# Substitutions at the interface between a helical minibinder and a bacterial HEPN-domain protein

## The two chains and the site

The target is a RiboL-PSP-HEPN domain-containing protein from Bacteria, possibly shown here as a single domain.

Target sequence: MREFRDYLRYARKYLSSAEDKIQKQEDAEWLLIPAIILAWSAMESFVNNRCNDLSSLPSDMFEMHEKAFLQEKRLRFEDSGANIGKFVLEGNEYQALENKIFFLLSKMGSHDATNLKGGALWQRFKSFKDVRDSLAHPRRDTEIVLTIQVVNDFIETAQELIQVISERIWKMRLDF

The binder is a 63-residue minibinder with three helices.

Starting design: SKEEVNKLYDELMREVWKKIPEGAFSDPKKRKELKKALQAFLDKYRDNLTPYQISLLEYMISL

Folding the sequences together gives this model.
Amino acid sequence: MREFRDYLRYARKYLSSAEDKIQKQEDAEWLLIPAIILAWSAMESFVNNRCNDLSSLPSDMFEMHEKAFLQEKRLRFEDSGANIGKFVLEGNEYQALENKIFFLLSKMGSHDATNLKGGALWQRFKSFKDVRDSLAHPRRDTEIVLTIQVVNDFIETAQELIQVISERIWKMRLDF
Amino acid sequence: SKEEVNKLYDELMREVWKKIPEGAFSDPKKRKELKKALQAFLDKYRDNLTPYQISLLEYMISL
């Protein structure tokens, strides 16, 4: 099973290969783009797995709407059938990655979500997200310039964000 | 039974969560002992645990 460390390791391999291409004055964009996508996948994999972990905890640790959030489900009031008059978890309701991060920090760590949002790491994450979104949904009038430095910063941002989340939940630093 | 194992799992998770602020993972000695207990629980009850319960146990053991 792929885990976030594998995604980071693959991203770094692509970056290293891109460095070799640039040193030879060859086009490297085809290596830089995968590196960005893999670094983003590392964050998504880590965060989604932690949300799944929380969904296995004793049910009285969470309110009904928190369980709905963790499962990416909607609360629906049943007006027919065996569950008439009850709220049930039904239907899909996507949650943005940044909202999952805030939930994890707020619920299971500390109330540092406000500090994160105002800090330099979060600014780097927002820049990373903007570039990744542009690559995933290309527009004719958008030009993205990728460099070794930019992609390295995105990989480091992914690793630092994963570390912040882990430290807030488990009170320990991960070995990468 | 699965209901009995789920009850034991919930009791274990409440203890683990209570111990996190006390250094259950940040203190290398406490972490080693906790991981042994988690592994023993997983080995004994795996067939009656849900995939999410197994995933969390395996992740905590890996920390």

The structures and the changes in binding described here are all computed; none has been measured.

The target site has three parts. A helical stretch around R50, N52, D53 and S56 offers polar and charged groups. The loop that follows, from L57 to M61, is largely greasy but includes the acidic D60. W170 then presents a broad aromatic surface, continued by the tail residues K171 to L174.

In the starting model, binder helix 1 hydrogen-bonds to target S56 through Y9, pairs R14 with target D60, and lays W17 across L54, L57, M61, M108 and W170. Helix 3 brings Y52, L56 and Y59 to the helical stretch and W170, while F25 and L63 cover W170 and M172. In each round, substitutions are made in the best design so far, the incumbent.

## The S56 contact and the W170 surface

Computationally, the binder carrying Y9F + I20L + L63M binds far less favorably than the incumbent, which is retained. On helix 1, Y9 loses its hydrogen bond to target S56, and F9 makes only marginal contact there. L20 still packs on W170 but no longer on K171, while M63, at the chain end, keeps W170 and M172 and adds L174. The missing tyrosine hydroxyl is a plausible contributor, though three changes came together.

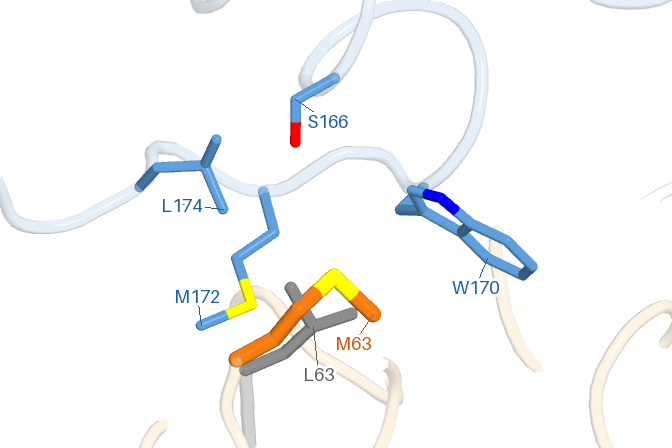
L63M, with the old side chain in gray, the new one in orange and target residues S166, W170, M172 and L174 in blue. The close-ups each come from a single predicted structure, whose polar contacts are dashed; the text counts only contacts that most of the models share.

In the next round, the model says D10Y + F25G + Y59N greatly weakens the interface with the target, and the incumbent stays. Before the change, D10 rests on target P58, F25 covers W170 and M172, and Y59 packs on R50 and W170. No reliable placement emerges for the variant, so its new contacts cannot be read. Two of the three substitutions remove aromatic rings that faced W170, which probably costs contact area.

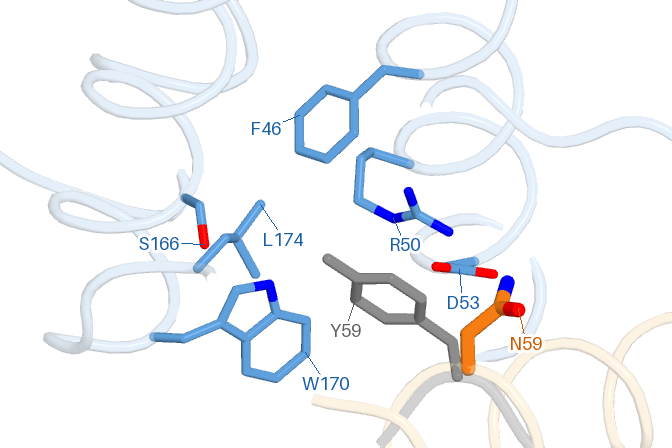
Y59N, the variant laid onto the earlier design's pose, with target residues F46, R50, D53, S166, W170 and L174.

The following round tries Y59I alone; binding to the target drops sharply, per model, and the substitution is not kept. The tyrosine on helix 3 packs on target R50 and W170. The isoleucine loses W170 and makes only slight contact with R50 and D53, and binder Y52 also lets go of target N52. As this is a single change, the predicted loss belongs to position 59. An aliphatic side chain seems a poor substitute for an aromatic one beside W170.

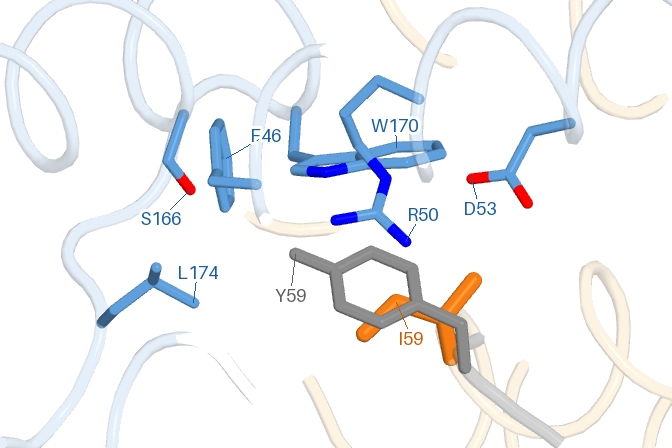
Y59I, with target residues F46, R50, D53, S166, W170 and L174.

Applied to the incumbent, Y9P + Y52L + L63M strongly disfavors binding in the prediction, so the incumbent is unchanged. These positions had supplied the hydrogen bond to target S56, packing on target N52, and packing on W170 and M172. The variant's pose is too uncertain to show what replaces them. Proline cannot supply tyrosine's hydroxyl and tends to disturb a helix, so Y9P is a likely problem, but the round does not isolate it.

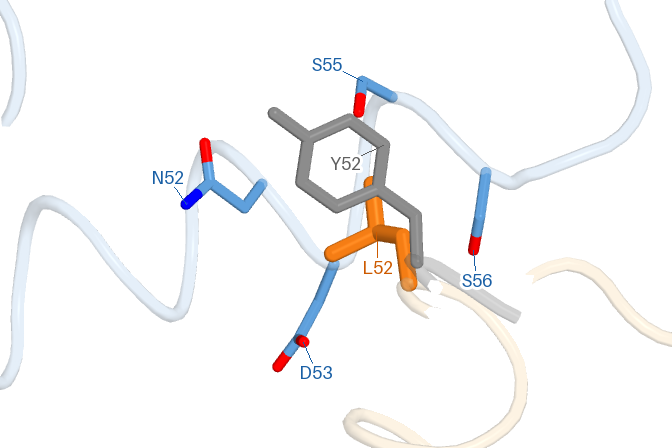
Y52L, the variant laid onto the earlier design's pose, with target residues N52, D53, S55 and S56.

## Charge and polarity on helices 1 and 3

Against the incumbent, D10N + R14P + Q53I + Y59D is predicted to leave a much poorer binder, and it is set aside. D10 and R14 both pack on target P58, and R14 also forms a salt bridge with D60. Q53 has only a faint contact with S56, whereas Y59 covers R50 and W170. The variant has no dependable pose. Proline at 14 cannot replace arginine's positive charge opposite D60, which may explain part of the loss.

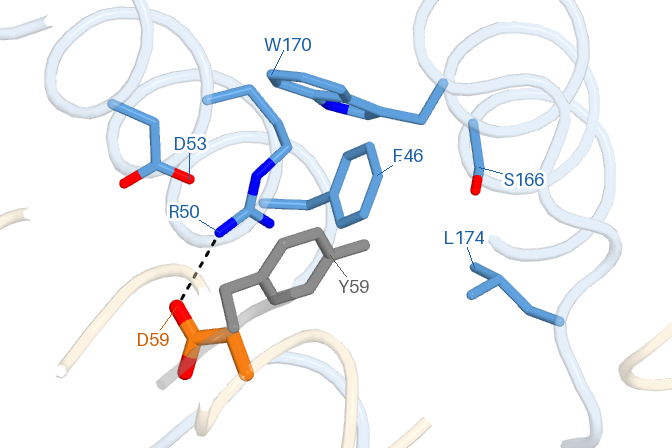
Y59D, with target residues F46, R50, D53, S166, W170 and L174.

D10E + I20F + L56K + L63A appears, in the model, to impair binding to the target severely; the incumbent remains. The binder settles in a different pose. E10 and F20 hold no lasting contact with the target. K56 hydrogen-bonds through its side chain to the backbone of W170 and packs on that residue, but gives up D53 and L57. A63 leaves W170 and M172, and its backbone hydrogen-bonds to target R5. Alanine is probably too small to replace leucine's greasy contact, though the shifted pose prevents any assignment of blame.

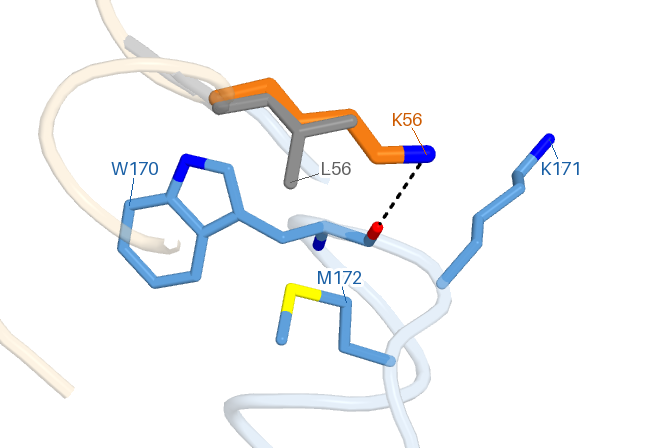
L56K, the old binder laid onto the new pose, with target residues W170, K171 and M172.

Computationally, the binder carrying Y9Q binds much less favorably than the incumbent, which again stays. The substitution stands alone, so the predicted loss can be traced to position 9. Tyrosine had hydrogen-bonded to target S56; with glutamine, no trustworthy pose is found. Glutamine is also polar, so polarity by itself seems insufficient here, and the tyrosine ring may matter as well as its hydroxyl.

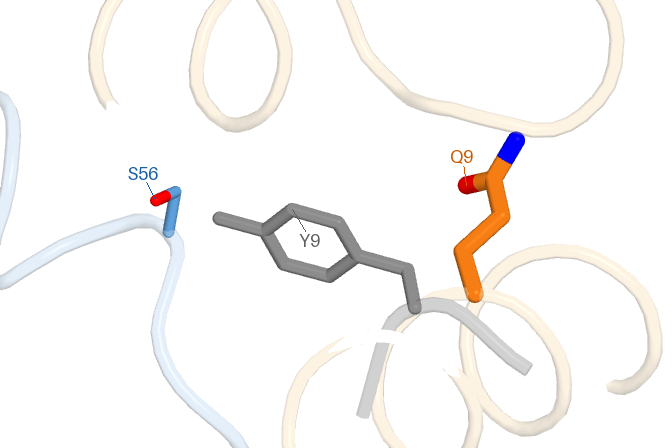
Y9Q, the variant laid onto the earlier design's pose, with target residue S56.

## Position 52 and its neighbors on helix 3

The model says Y52I strengthens the interface with the target, and the substitution is carried forward. The original tyrosine packs on target N52. The isoleucine packs instead on target D53 and S56. The smaller side chain may suit this part of the helical stretch better than the bulky ring. The earlier leucine at 52 came with two other changes, so it offers no clean comparison.

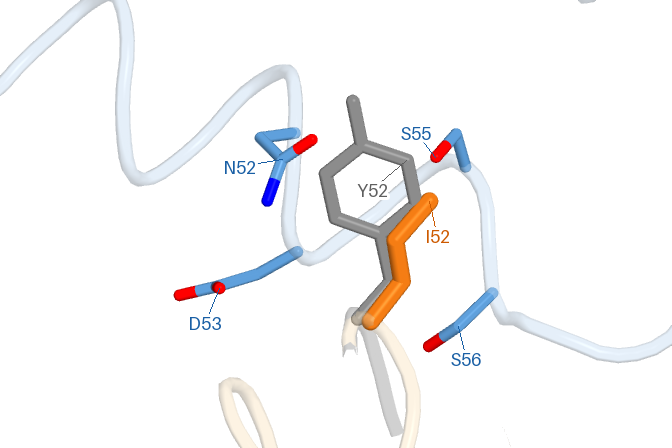
Y52I, with target residues N52, D53, S55 and S56.

With I52 now in the incumbent, the next round tries Y59F; binding to the target holds steady, per model, and the incumbent is kept as it was. F59 retains the packing on target R50 and W170 and adds F46. The tyrosine hydroxyl therefore seems dispensable here, while the aromatic ring, absent from the isoleucine variant, appears to be the useful feature.

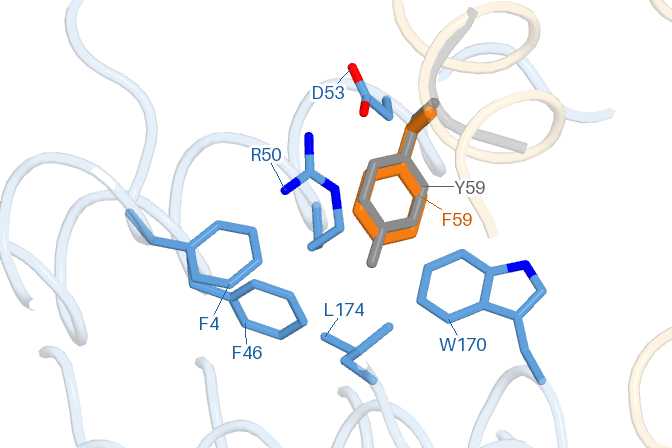
Y59F, with target residues F4, F46, R50, D53, W170 and L174.

Applied to the incumbent, Y9H + R14I + L56H is predicted to disfavor binding strongly, and none of the three is adopted. H9 loses the hydrogen bond to target S56 and keeps only a trace of contact. I14 still packs on P58 but cannot pair with D60. H56 preserves the leucine's contacts with D53 and L57. Elsewhere, W17 gains I169, while binder S55 loses its hydrogen bond to target D53. The lost charge pair is one probable cost among several.

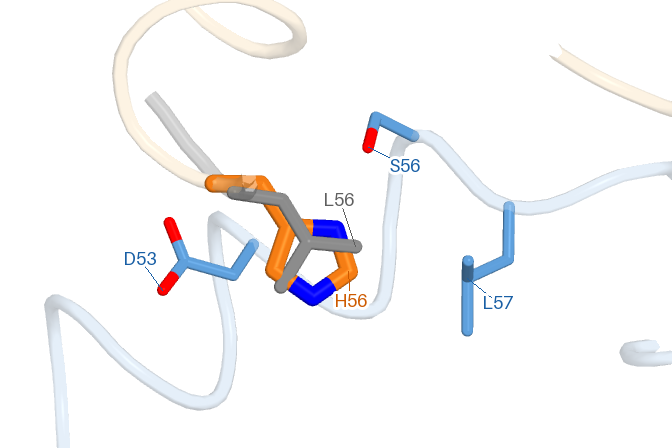
L56H, with target residues D53, S56 and L57.

## The W17 contact and the chain end

Against the incumbent, W17F + I20W + I52N + S55R is predicted to leave a much poorer binder, so the incumbent stands. F17 keeps L57, M61 and M108 and touches W170, but loses L54. W20 gives up K171, packs on I169 and W170, and hydrogen-bonds through its side chain to the backbone of I169. N52 has only light contact with target N52, D53 and S56. R55 packs on D53 where serine had hydrogen-bonded, and Y9 no longer packs on S56. Phenylalanine is smaller than tryptophan and may cover the greasy loop less fully, but the four changes cannot be separated.

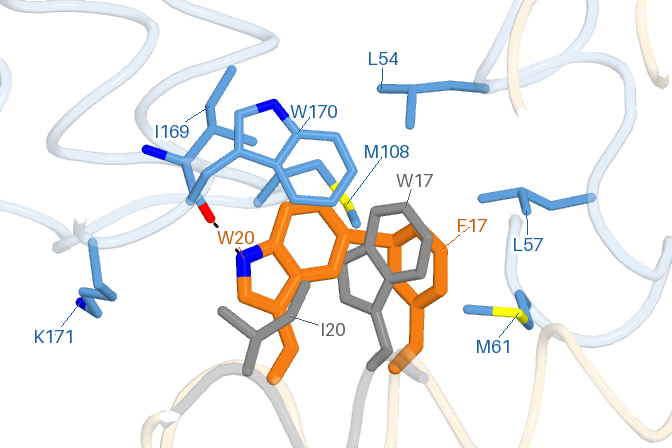
W17F and I20W, with target residues L54, L57, M61, M108, I169, W170 and K171.

Y59F + M60Q + L63F appears, by prediction, to improve binding to the target, and all three substitutions enter the incumbent. F59 packs on F46, R50, W170 and L174. M60 had grazed W170; Q60 both packs on it and hydrogen-bonds to it. F63 holds W170 and M172 and adds L174. Since Y59F alone was predicted to be neutral, the gain more likely involves M60Q, L63F or the combination, perhaps through the larger aromatic surface at the chain end.

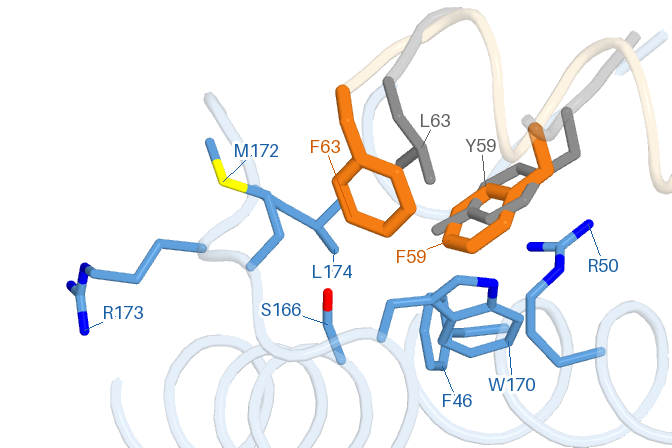
Y59F and L63F, with target residues F46, R50, S166, W170, M172, R173 and L174.

Computationally, the binder carrying F25Q + R31Q + I52V binds less favorably than the incumbent, which is retained. Q25 keeps M172 but loses W170. Q31 still packs on M172, and V52 repeats isoleucine's contacts with target N52, D53 and S56. Q60 also loses its hydrogen bond to W170. Replacing the aromatic F25 with a polar side chain is a reasonable suspect, though not an isolated one.

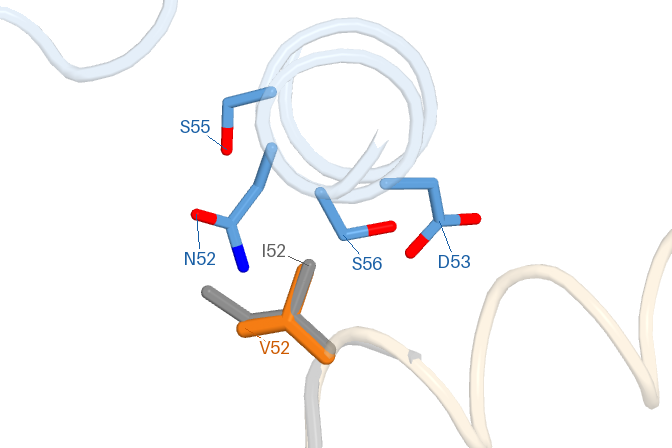
I52V, with target residues N52, D53, S55 and S56.

## The P58 edge and position 52

The model says D10N leaves the interface with the target intact, and the incumbent keeps its aspartate. Both side chains pack on target P58. They are nearly equal in size, and the negative charge appears to contribute little at this spot.

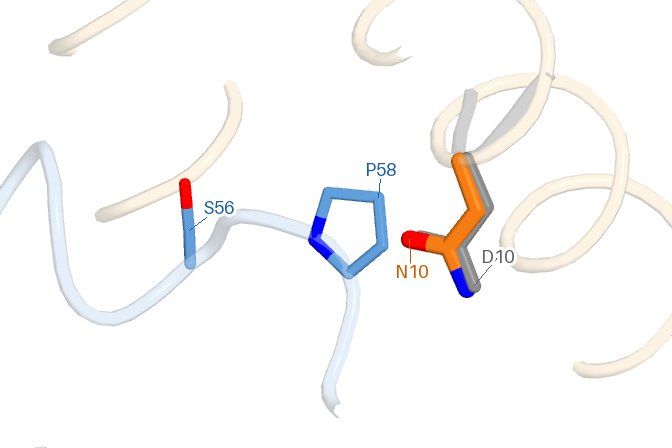
D10N, with target residues S56 and P58.

The next round tries L8K + D10N + D47E; binding to the target holds steady, per model, and the incumbent is again unchanged. N10 packs on P58 as aspartate does. Positions 8 and 47 have no lasting target contact before or after, which fits the flat prediction.

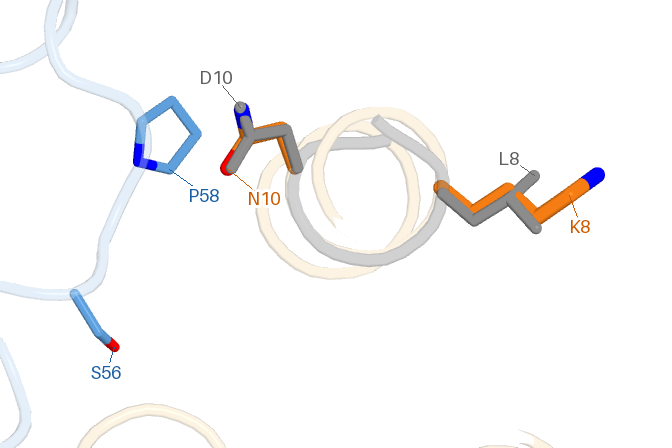
D10N and L8K, with target residues S56 and P58.

Applied to the incumbent, D10N + P21N + D47E + I52N favors binding in the prediction, and all four substitutions are carried forward. N10 stays on P58, and E47 remains clear of the target. N21 gains a slight contact with K171, while I20 loses its own. Binder N52 exchanges isoleucine's packing on D53 and S56 for packing on target N52 and a side-chain hydrogen bond to that residue's backbone. D10N alone was neutral, as was the earlier set containing both D10N and D47E, so P21N and I52N are the likelier sources of the gain. The new polar contact at 52 may help, but the two are not separated.

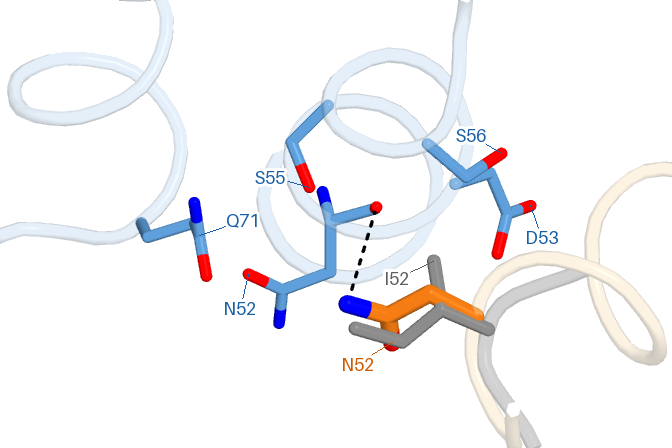
I52N, with target residues N52, D53, S55, S56 and Q71.

## Position 56 and the end of helix 3

Against the incumbent, T50S + Q53K + L56N is predicted to leave an essentially unchanged binder, and it is not adopted. S50 has no lasting contact, and K53 touches S56 as faintly as glutamine did. N56 keeps D53 but loses L57. Binder N52 gains packing on S56 yet loses its hydrogen bond to the backbone of target N52, and Q60 loses both its contacts with W170. These losses would suggest a weaker interface, so the contacts do not explain the flat prediction.

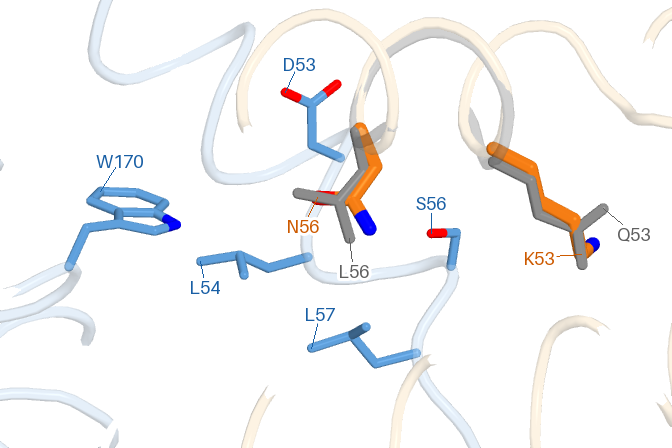
L56N and Q53K, with target residues D53, L54, S56, L57 and W170.

N10Q + F59Y + Q60R appears, in the model, to impair binding to the target badly, and the incumbent stays. N10 had packed on P58, F59 on F46, R50, W170 and L174, and Q60 had packed on and hydrogen-bonded to W170. No reliable pose shows what follows. Tyrosine and phenylalanine were predicted to be interchangeable at 59 in an earlier background, so N10Q or Q60R may matter more; arginine is larger than glutamine and charged.

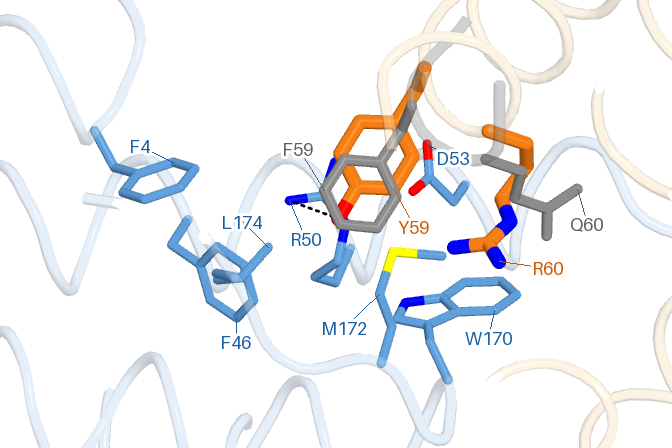
F59Y and Q60R, with target residues F4, F46, R50, D53, W170, M172 and L174.

## The final interface and what the target wants

The best design overall carries D10N + P21N + D47E + Y52N + Y59F + M60Q + L63F relative to the start. It is predicted to bind far better than the starting design, with a confidently modelled interface.

Final design: SKEEVNKLYNELMREVWKKINEGAFSDPKKRKELKKALQAFLDKYRENLTPNQISLLEFQISF

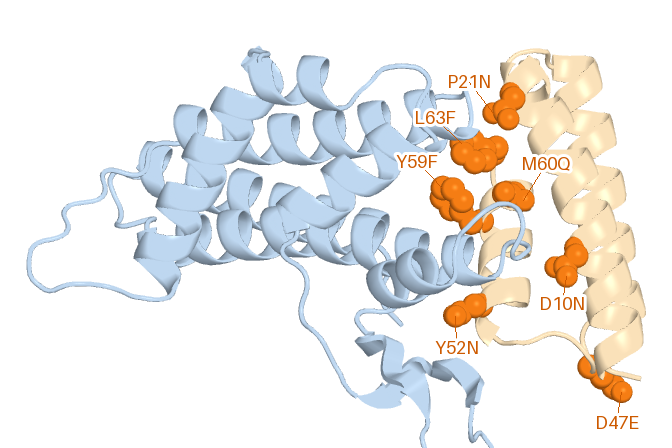
The whole final complex, with the target in pale blue, the binder in pale orange and the side chains that differ from the start as orange spheres.

The predictions favor a binder that meets W170 and the tail with aromatic side chains. Position 59 has the clearest evidence: phenylalanine and tyrosine perform alike in a direct comparison, while isoleucine alone is much poorer. Phenylalanine at 63 belongs to a favorable set, whereas methionine and alanine occur only in unfavorable ones. Keeping F25 is also prudent, since glycine and glutamine there both accompany losses. Glutamine at 60 suits W170 in the model, and arginine there is suspect but untested alone.

Facing target S56, position 9 calls for tyrosine. Glutamine alone is predicted to be much poorer, and phenylalanine, histidine and proline appear only in losing combinations. R14 is best kept opposite D60, as both sets that remove its charge fare badly. W17 covers the greasy loop, though its one replacement was never isolated.

Position 52 favors isoleucine over tyrosine in the model, and asparagine can also serve, although it appears in one favorable set and one unfavorable set. Position 10 accepts aspartate or asparagine against P58. At 56, leucine remains a sensible choice; asparagine is tolerated within a neutral set, while lysine and histidine occur in poor ones. The main things to avoid are losing the aromatic ring at 59, replacing Y9, and giving up the positive charge at 14, with the last the least certain because it was never tested alone.